# Reworking a Nanobody Against an AIG1-Type G Domain

The target was an AIG1-type G domain-containing protein from Poeciliinae, a group of small live-bearing fishes. The sequence used may be a single domain of the protein. Domains of this type belong to a family of GTP-binding proteins.

Target sequence: LPSKGSHTNCRSGLHVPSAPVSGLRLVLVGWAGVGKSSSGNTILGRNAFRTSPPFGRRRCCLQRGNVFSREVTVIDTPALPETSDPEVKKEIFRCINRSTPAPHAILLVVRLGFLTTHVEETVKQVEKMFGENVWRRTMILFTHQNQAEPDIQRHLKENENQLTLLFGKVGNRFQVLNNNPHHRDIQQVWDLLFEVKEMLVNNKLV

The binder was a nanobody, a single antibody domain that usually meets its target through three loops, CDR1, CDR2 and CDR3. Residues in both chains are numbered sequentially along the sequences shown.

Starting design: QVQLQESGGGLVQPGGSLRLSCAASGTISRIYYMGWYRQAPGKERELVASIRGKYLINYAESVEGRFTISRDNVKNTLYLQMNSLKPEDTAMYYCRDEDSGSWGQGTQVTVSS

Predicted structure:
């Protein structure tokens, strides 16, 4: 039976003329294993997305919730594509372009402490999928599970040089999110939503 | 265009403390990557401290342990707490928005006995 909550099922394609939605829309983008779906759950405060499949989701999934008296829509996209699967690449493109209400923000999810040589490829893939103008609506979301603040600082400092290109693209906008399910500090979600809204306002995307 | 206004400089004895402030105004609403620089007479301007977001803080070796950079996102203000000041810290101190490259006008810090 369908839930009575603020859930929106993943069936898309209702043919209704768009009315403006005054909520905040967040599109999660990132490689497999970076905590993308877990971040969606942290933001919505519930197990809205599956986080443990042995393989990535092949279709976008849209979930909604009321977060701090604001309707928040989270769109979890398939992991950034492997070059051998053009259907996954097409799905990501379609998912973003099927979003009817605008504006939205992109959260580029990166796992803290596992930064790799993927930064240049990540930039390339994001621009290929969304165009170069995407960066004005993009913020990096570094994820971790219960790391202490000095450890977070150390990991970021150790990788700062490797992140320079990405920081430049997003105008140095980033947030850090603890995805441990027993972590109950909702302030981190408030801070994230506040900074996303400020980005959209500052860049004239709302 | 961001406009940056430093304050808090002055004359202090060795071992003393000062707190510098840098307020951003104009059409900019957020400070994402900011730094404090200083320039002593006859020397090149050098980085003292920088802060990117909440967590990425860097200090020059000469001030580490004595200076603390911080920011208040609500007030859109950057701070530099300077403790255990030495005559070598005497300089004009500038804040910089590292995204735009804009500089403030500077505030003089003089440490003398």
């Amino acid at each position: 039976l369908p839930s009575k909550g603020s859930h929106t099922n993943c069936r898309s394609g209702l043919h209704v003329p768009s009315a403006p939605v005054s909520g905040l829309r967040l599109v999660l983008v990132g490689w497999a294993g970076v905590g993308k779906s877990s971040s969606g759950n942290t933001i919505l405060g519930r197990n809205a997305f599956r986080t443990s499949p042995p393989f990535g989701r092949r279709r976008c999934c849209l979930q909604r919730g009321n977060v701090f008296s604001r309707e928040v829509t989270v769109i979890d996209t398939p992991a950034l594509p492997e070059t051998s699967d053009p259907e996954v690449k097409k799905e990501i493109f379609r998912c973003i372009n099927r979003s009817t209400p605008a504006p939205h923000a992109i959260l580029l999810v990166v796992r803290l402490g596992f930064l790799t040589t993927h930064v240049e490829e990540t930039v390339k893939q994001v621009e290929k999928m969304f165009g170069e103008n995407v960066w004005r609506r993009t913020m990096i979301l570094f994820t971790h599970q219960n790391q202490a603040e000095p450890d977070i600082q150390r990991h970021l400092k150790e990788n700062e040089n490797q992140l320079t290109l990405l920081f430049g693209k997003v105008g140095n906008r980033f947030q850090v999110l603890n995805n441990n399910p027993h972590h109950r500090d909702i302030q981190q979600v408030w801070d994230l939503l506040f900074e996303v809204k400020e980005m959209l306002v500052n860049n004239k995307l709302v | 265009q961001v406009q940056l206004q430093e304050s808090g400089g002055g004359l202090v004895q060795p071992g003393g403390s000062l707190r510098l402030s840098c307020a951003a105004s104009g059409t900019i609403s957020r400070i994402y990557y900011m730094g404090w620089y200083r320039q002593a007479p006859g020397k090149e301007r050098e980085l003292v401290a920088s802060i990117r977001g909440k967590y990425l803080i860097n200090y020059a070796e000469s001030v580490e342990g004595r200076f603390t950079i911080s920011r208040d996102n609500v007030k859109n203000t950057l701070y530099l707490q300077m403790n255990s000041l030495k005559p070598e810290d005497t300089a004009m101190y500038y804040c910089r928005d590292e995204d735009s490259g804009s500089w403030g006008q500077g505030t003089q810090v003089t440490v003398s006995s």

All structures here were computed, and binding was judged from those modelled complexes and the scores of their interfaces, not from any measurement. Whether any of these designs binds in reality is unknown.

In its modelled pose, the starting design leaned mostly on CDR1 and CDR2. In CDR1, the binder's Arg30 formed a salt bridge with the target's Glu195 and packed on Glu198, both on a helix. Its neighbors Tyr32 and Tyr33 lay against the target's Asn172, in a loop, and Tyr32 also touched Arg173.

In CDR2, the binder's Arg52 paired with the target's Glu160, hydrogen-bonded to Asn172 and packed on Phe167 and Phe174. Tyr55 and Leu56 covered a largely nonpolar stretch of helix and strand around the target's Leu156, while Asn58 hydrogen-bonded to Glu160. CDR3 added one hydrogen bond, from Asp99 to the target's Asn172.

Each variant below was built on the working design, meaning the best design up to that point.

## 1. R30F

The first change, R30F, replaced the CDR1 arginine with phenylalanine, and predicted affinity decreased greatly. Arg30 had held a salt bridge with the target's Glu195 and packed on Glu198. With Phe30, the modelling no longer settled on a pose it could trust, so no new contacts can be read. The likely reason is charge: an uncharged ring cannot pair with an acidic residue. The working design kept Arg30.

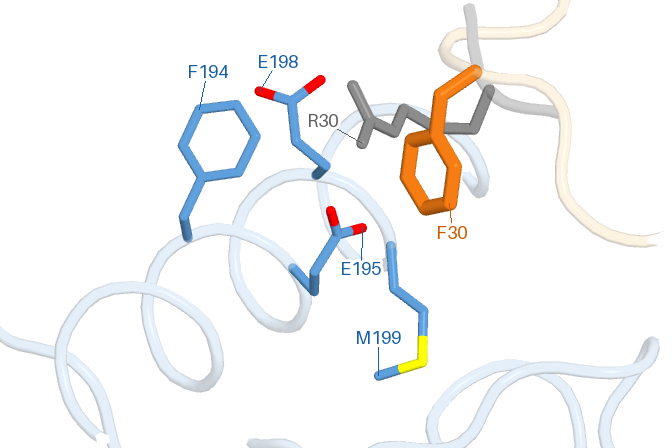
R30F laid onto the earlier pose, with the old side chain in gray, the new one in orange and the target's Phe194, Glu195, Glu198 and Met199 in blue. The close-ups each come from a single predicted structure, whose polar contacts are dashed; a bond that most other predictions lack is treated as absent in the text.

## 2. T27E

T27E put a glutamate near the start of CDR1, and the variant was predicted to bind far worse. Thr27 had made no steady contact with the target, and no reliable pose emerged with Glu27. The change swapped a small neutral side chain for a larger, negatively charged one, but the contacts do not explain why the loss was so large. Thr27 stayed.

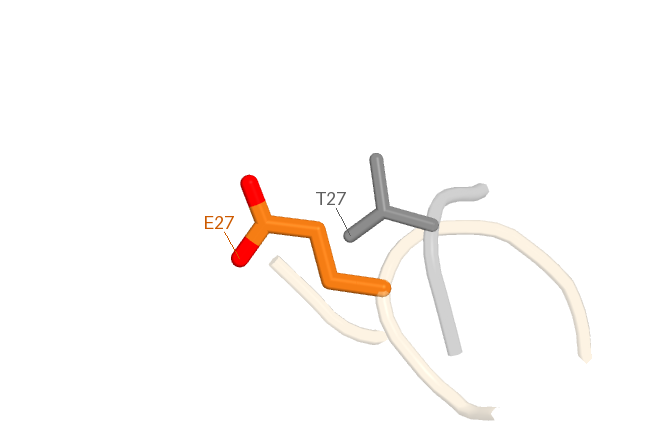
T27E laid onto the earlier pose, where no target residue lies close enough to be drawn.

## 3. L56F

In CDR2, L56F exchanged leucine for the larger, aromatic phenylalanine. Predicted binding was weaker. Leu56 had packed on the target's Leu156, Lys157, Glu160, Phe167 and Phe174, whereas Phe56 kept only Phe174, and the binder sat in a different pose. The bulkier ring probably did not fit the space that leucine had filled. Leu56 was retained.

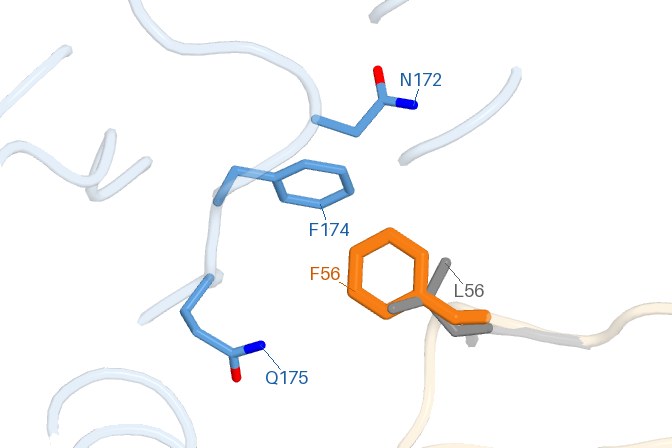
L56F, with the old binder laid onto the new pose, near the target's Asn172, Phe174 and Gln175.

## 4. Y33Q

Y33Q replaced a CDR1 tyrosine with glutamine and was expected to hurt binding badly. Tyr33 had packed on the target's Asn172, its only listed contact. The model gave no dependable placement for Gln33. Losing the aromatic ring may have mattered, though one modest contact seems little to account for so large a drop. The working design was unchanged.

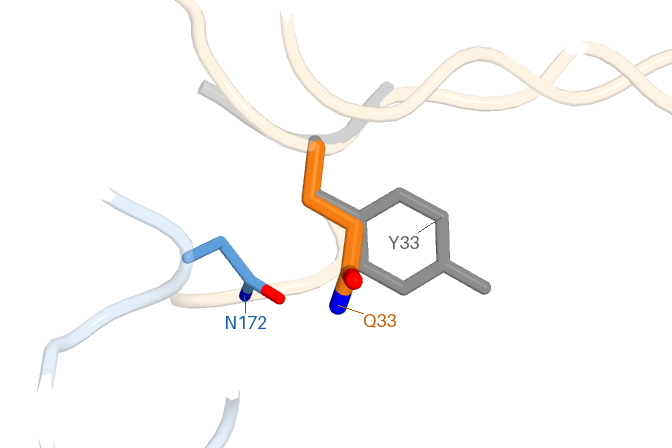
Y33Q laid onto the earlier pose, beside the target's Asn172.

## 5. N58W

With N58W, a compact polar residue in CDR2 became a large aromatic one, and predicted affinity fell sharply. Asn58 had hydrogen-bonded to the target's Glu160. No convincing complex was modelled with Trp58. The inference is that a small polar side chain suited this place beside an acidic residue, and a bulky, mostly nonpolar one did not. Asn58 remained.

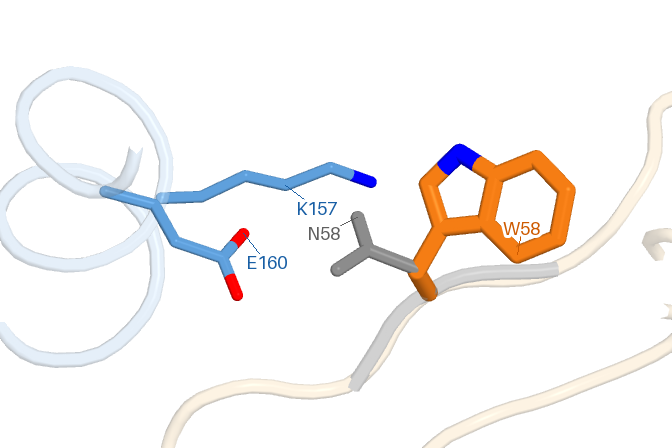
N58W laid onto the earlier pose, near the target's Lys157 and Glu160.

## 6. Y33R

The next change, Y33R, returned to the CDR1 tyrosine and put a long, positively charged side chain there. The variant was predicted to bind much worse. Tyr33's packing on the target's Asn172 could not be traced into a new arrangement, because the pose with Arg33 was not reliable. Like glutamine, arginine lacks an aromatic ring, which is consistent with a need for tyrosine's ring here. Tyr33 was kept.

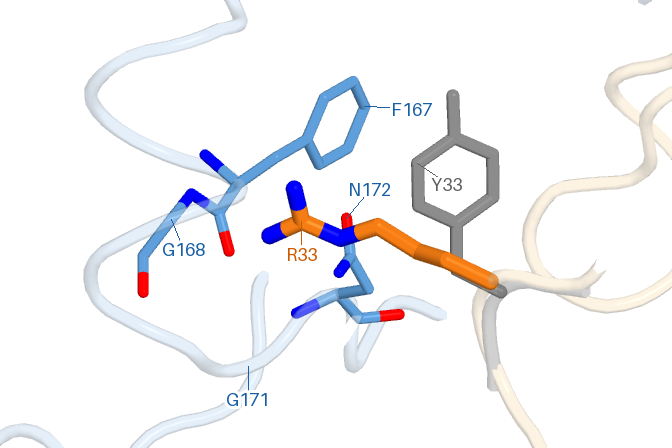
Y33R laid onto the earlier pose, near the target's Phe167, Gly168, Gly171 and Asn172.

## 7. Y55G

Y55G cut a CDR2 tyrosine back to glycine, and predicted binding became far weaker. Tyr55 had packed on the target's Glu149, Ile152, Gln153, Leu156 and Val176, one of the broadest sets of contacts in the interface. Gly55 has no side chain with which to cover that surface, which probably explains why the model lost confidence in the pose. The working design still carried Tyr55.

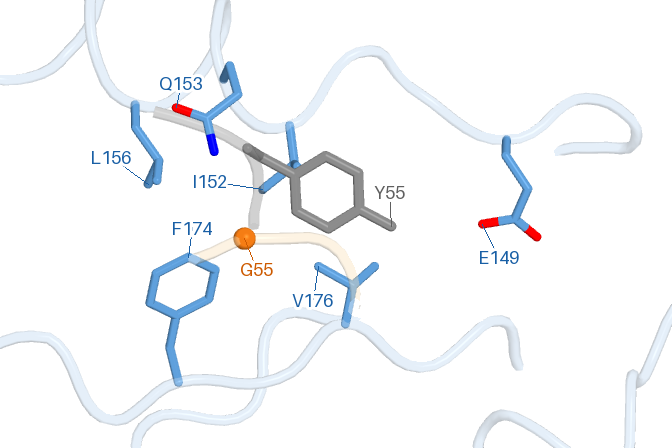
Y55G near the target's Glu149, Ile152, Gln153, Leu156, Phe174 and Val176.

## 8. R52T

R52T replaced the central arginine of CDR2 with threonine and was expected to hurt severely. Arg52 had combined a salt bridge to the target's Glu160, a hydrogen bond to Asn172 and packing on Phe167, Asn172 and Phe174. Thr52 is short and uncharged, so it could hardly stand in for all of these, and the modelling found no secure pose. Arg52 stayed in place.

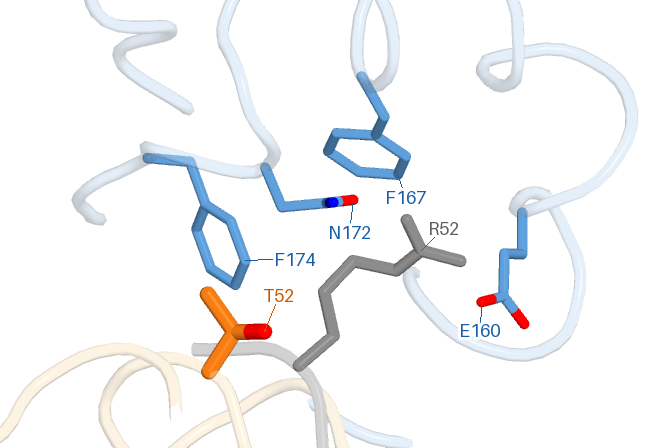
R52T near the target's Glu160, Phe167, Asn172 and Phe174.

## 9. G53M

G53M added a long, flexible side chain where CDR2 had none. Predicted affinity dropped steeply. Gly53 had only grazed the target's Phe174, and with Met53 the complex could not be placed with confidence. A plausible reading is that this spot, close to the target, had little room for extra bulk. Gly53 was retained.

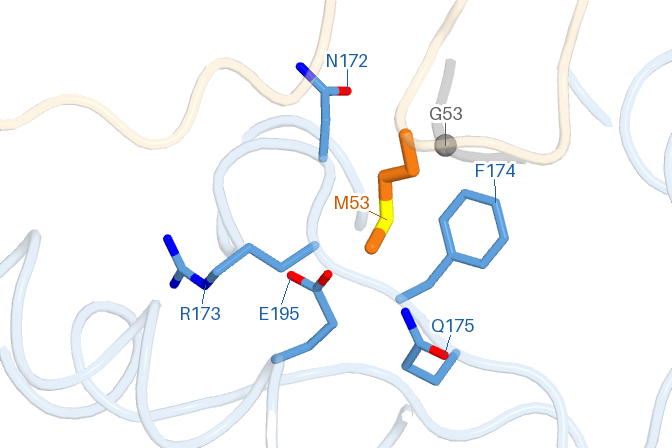
G53M near the target's Asn172, Arg173, Phe174, Gln175 and Glu195.

## 10. Y32Q

Y32Q swapped the first of CDR1's paired tyrosines for glutamine, and predicted affinity was essentially unchanged. Tyr32 had packed on the target's Asn172 and Arg173, and Gln32 packed on the same two residues. These target residues are polar, so a polar side chain could plausibly lie against them as well as a ring did. With no gain to carry forward, the working design kept Tyr32.

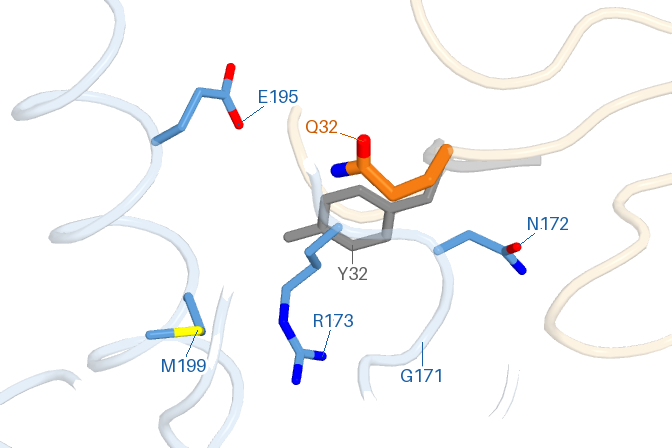
Y32Q near the target's Gly171, Asn172, Arg173, Glu195 and Met199.

## 11. R30H

R30H tried histidine in place of the CDR1 arginine, and the variant was predicted to bind far worse. Arg30's salt bridge with the target's Glu195 and its packing on Glu198 had no readable replacement, since no trustworthy pose was obtained. Histidine is smaller than arginine and usually carries little positive charge at neutral pH, so it was probably a poor partner for these acidic residues. Arg30 stayed.

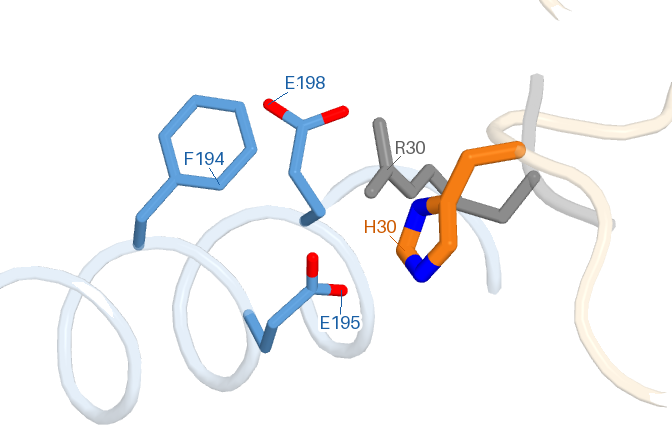
R30H laid onto the earlier pose, near the target's Phe194, Glu195 and Glu198.

## 12. N58I

N58I placed a nonpolar, branched side chain at the CDR2 asparagine, and it was expected to hurt binding greatly. Asn58's hydrogen bond to the target's Glu160 was the contact at stake. Isoleucine's side chain cannot form one, and the model did not commit to a pose. As with tryptophan, a mostly nonpolar group appeared unsuited to this acidic neighbor. Asn58 was kept.

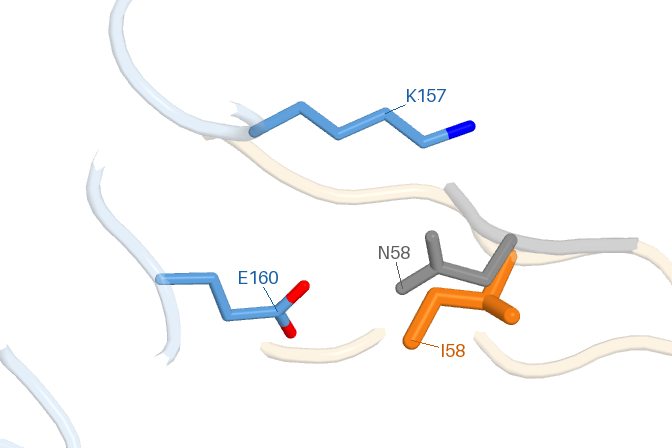
N58I laid onto the earlier pose, near the target's Lys157 and Glu160.

## 13. Y55L

Y55L replaced the CDR2 tyrosine with leucine, and predicted binding was stronger. This variant became the working design, so Leu55 was carried forward. Leu55 still packed on the target's Glu149, Gln153 and Val176 but gave up Ile152 and Leu156. Elsewhere, the binder's Arg30 gained a salt bridge with the target's Glu198 in place of simple packing on it. That extra charge pairing may have helped, but the contacts made by Leu55 itself do not explain the gain.

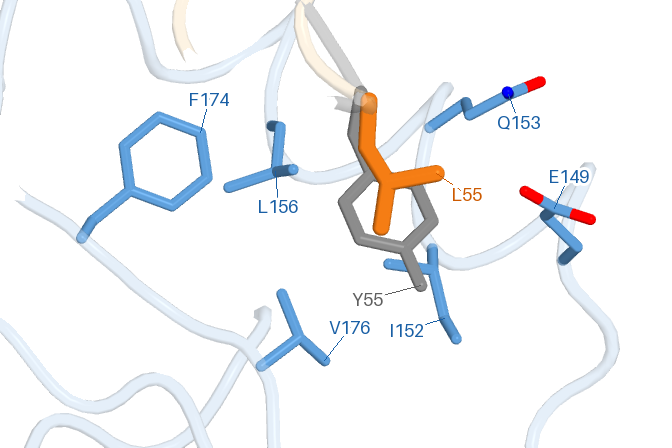
Y55L near the target's Glu149, Ile152, Gln153, Leu156, Phe174 and Val176.

## 14. I28L

I28L exchanged one nonpolar CDR1 side chain for another of the same size, and predicted affinity stayed about level. Ile28 had brushed the target's Asn202, and Leu28 did the same. Nearby, the binder's Arg30 gained packing on the target's Glu198 and a backbone hydrogen bond to Asn202, while Asn73, in the framework, packed on Glu195. These additions brought no predicted benefit. Ile28 remained in the working design.

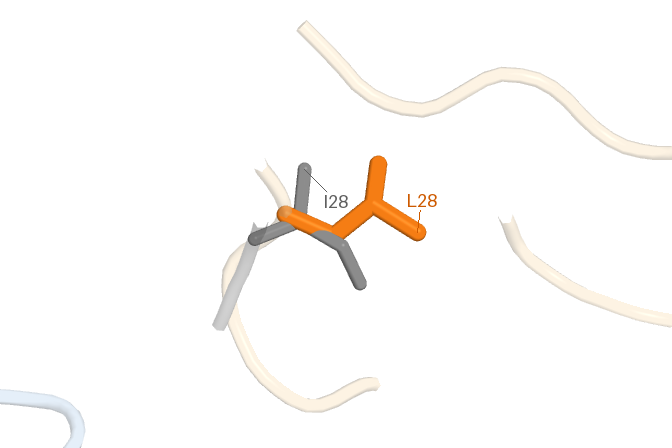
I28L, with no target residue close enough to be drawn.

## 15. G53K

G53K put a long, charged side chain at the CDR2 glycine, and predicted affinity decreased greatly. Gly53 had made only a slight contact with the target's Phe174, and no firm pose was found with Lys53. Methionine, uncharged but also long, had met the same fate, so added size is a likelier common cause than charge. The working design kept Gly53.

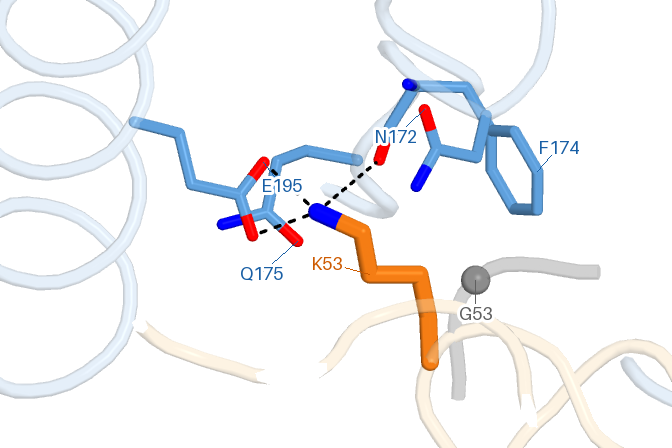
G53K near the target's Asn172, Phe174, Gln175 and Glu195.

## 16. R30K

With R30K, one positively charged residue replaced another in CDR1, and the variant was predicted to bind about as well as the working design. Arg30 now had salt bridges with the target's Glu195 and Glu198. Lys30 kept the one with Glu195 and lost the other. Positive charge was probably the feature that mattered most, since phenylalanine and histidine had both fared badly here. Arg30 was retained.

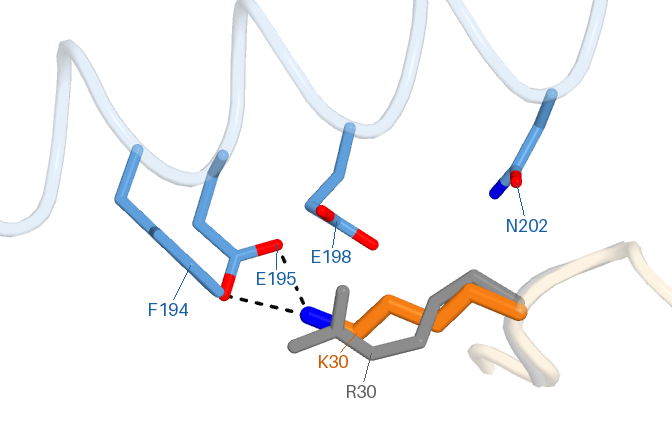
R30K near the target's Phe194, Glu195, Glu198 and Asn202.

## 17. I28N

I28N gave CDR1 a polar asparagine in place of isoleucine, and predicted affinity increased greatly. The working design now carried Asn28 as well as Leu55. Asn28 touched the target's Asn202 and Lys204 only lightly. Around it, the binder's Ser29 and Arg30 each gained a backbone hydrogen bond to Asn202, and Arg30 also packed on Glu198.

A polar side chain probably suited these polar neighbors better. The Arg30 gains alone are a weak explanation, because I28L had shown them too without any predicted improvement.

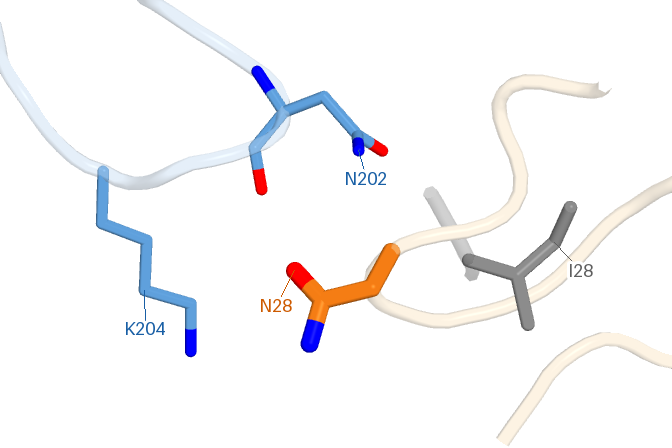
I28N near the target's Asn202 and Lys204.

## 18. R30P

R30P replaced the CDR1 arginine with proline, and predicted binding was far weaker. Arg30 had held salt bridges with the target's Glu195 and Glu198, packed on Glu198 and Asn202, and made a backbone hydrogen bond to Asn202. Pro30 only skimmed Glu198 and Asn202.

Other binder contacts went too: Ser29's backbone hydrogen bond to Asn202, Asn73's packing on Glu195 and Val74's packing on Trp190. A new contact between Leu56 and the target's Lys157 did not make up for them. Loss of the positive charge is the simplest likely cause. Arg30 stayed.

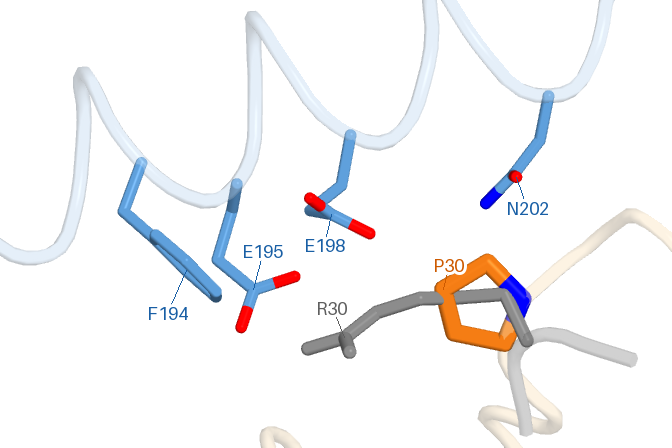
R30P near the target's Phe194, Glu195, Glu198 and Asn202.

## The final design

The best design overall was the starting nanobody with two changes, Y55L and I28N. It was predicted to bind far better than the start, and its modelled interface was a confident one.

Final design: QVQLQESGGGLVQPGGSLRLSCAASGTNSRIYYMGWYRQAPGKERELVASIRGKLLINYAESVEGRFTISRDNVKNTLYLQMNSLKPEDTAMYYCRDEDSGSWGQGTQVTVSS

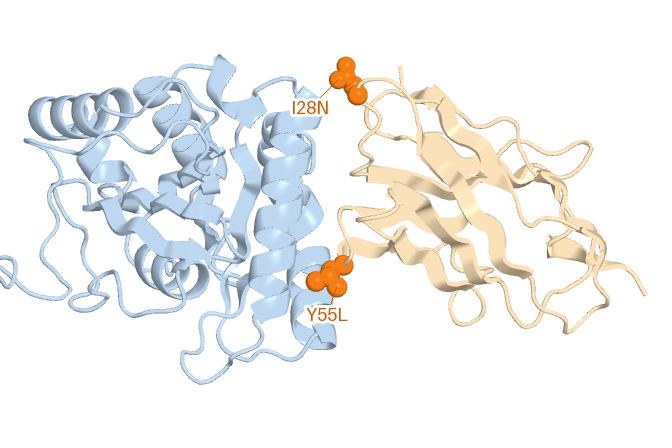
The whole final complex, with the target in pale blue, the binder in pale orange and the changed side chains, Y55L and I28N, as orange spheres.

## What this target wants from a binder

The predictions favored a positive charge at binder position 30, facing the target's Glu195 and Glu198. Arginine and lysine were nearly equal there, while phenylalanine, histidine and proline were all far worse. Arg52 also appeared important, joining the target's Glu160 and Asn172 to the nearby phenylalanines, although threonine was the only alternative tried.

Position 58, beside Glu160, favored a small polar residue: asparagine outperformed both tryptophan and isoleucine. Position 55 favored a side chain that packs. Leucine did better than tyrosine, and glycine did much worse. At position 56, leucine was preferred to phenylalanine, the single replacement tested.

In CDR1, Tyr33 was hard to replace, as both glutamine and arginine failed to give a confident complex. Tyr32 tolerated glutamine. Position 28, near the target's Asn202 and Lys204, gained from asparagine but not from leucine, which points to polarity rather than a change of nonpolar shape.

The predictions advised against long side chains at Gly53, whether charged or not, and against glutamate at position 27, for reasons the contacts leave open. They also showed that counting contacts is not enough: Y55L touched fewer target residues directly and was still predicted to bind better.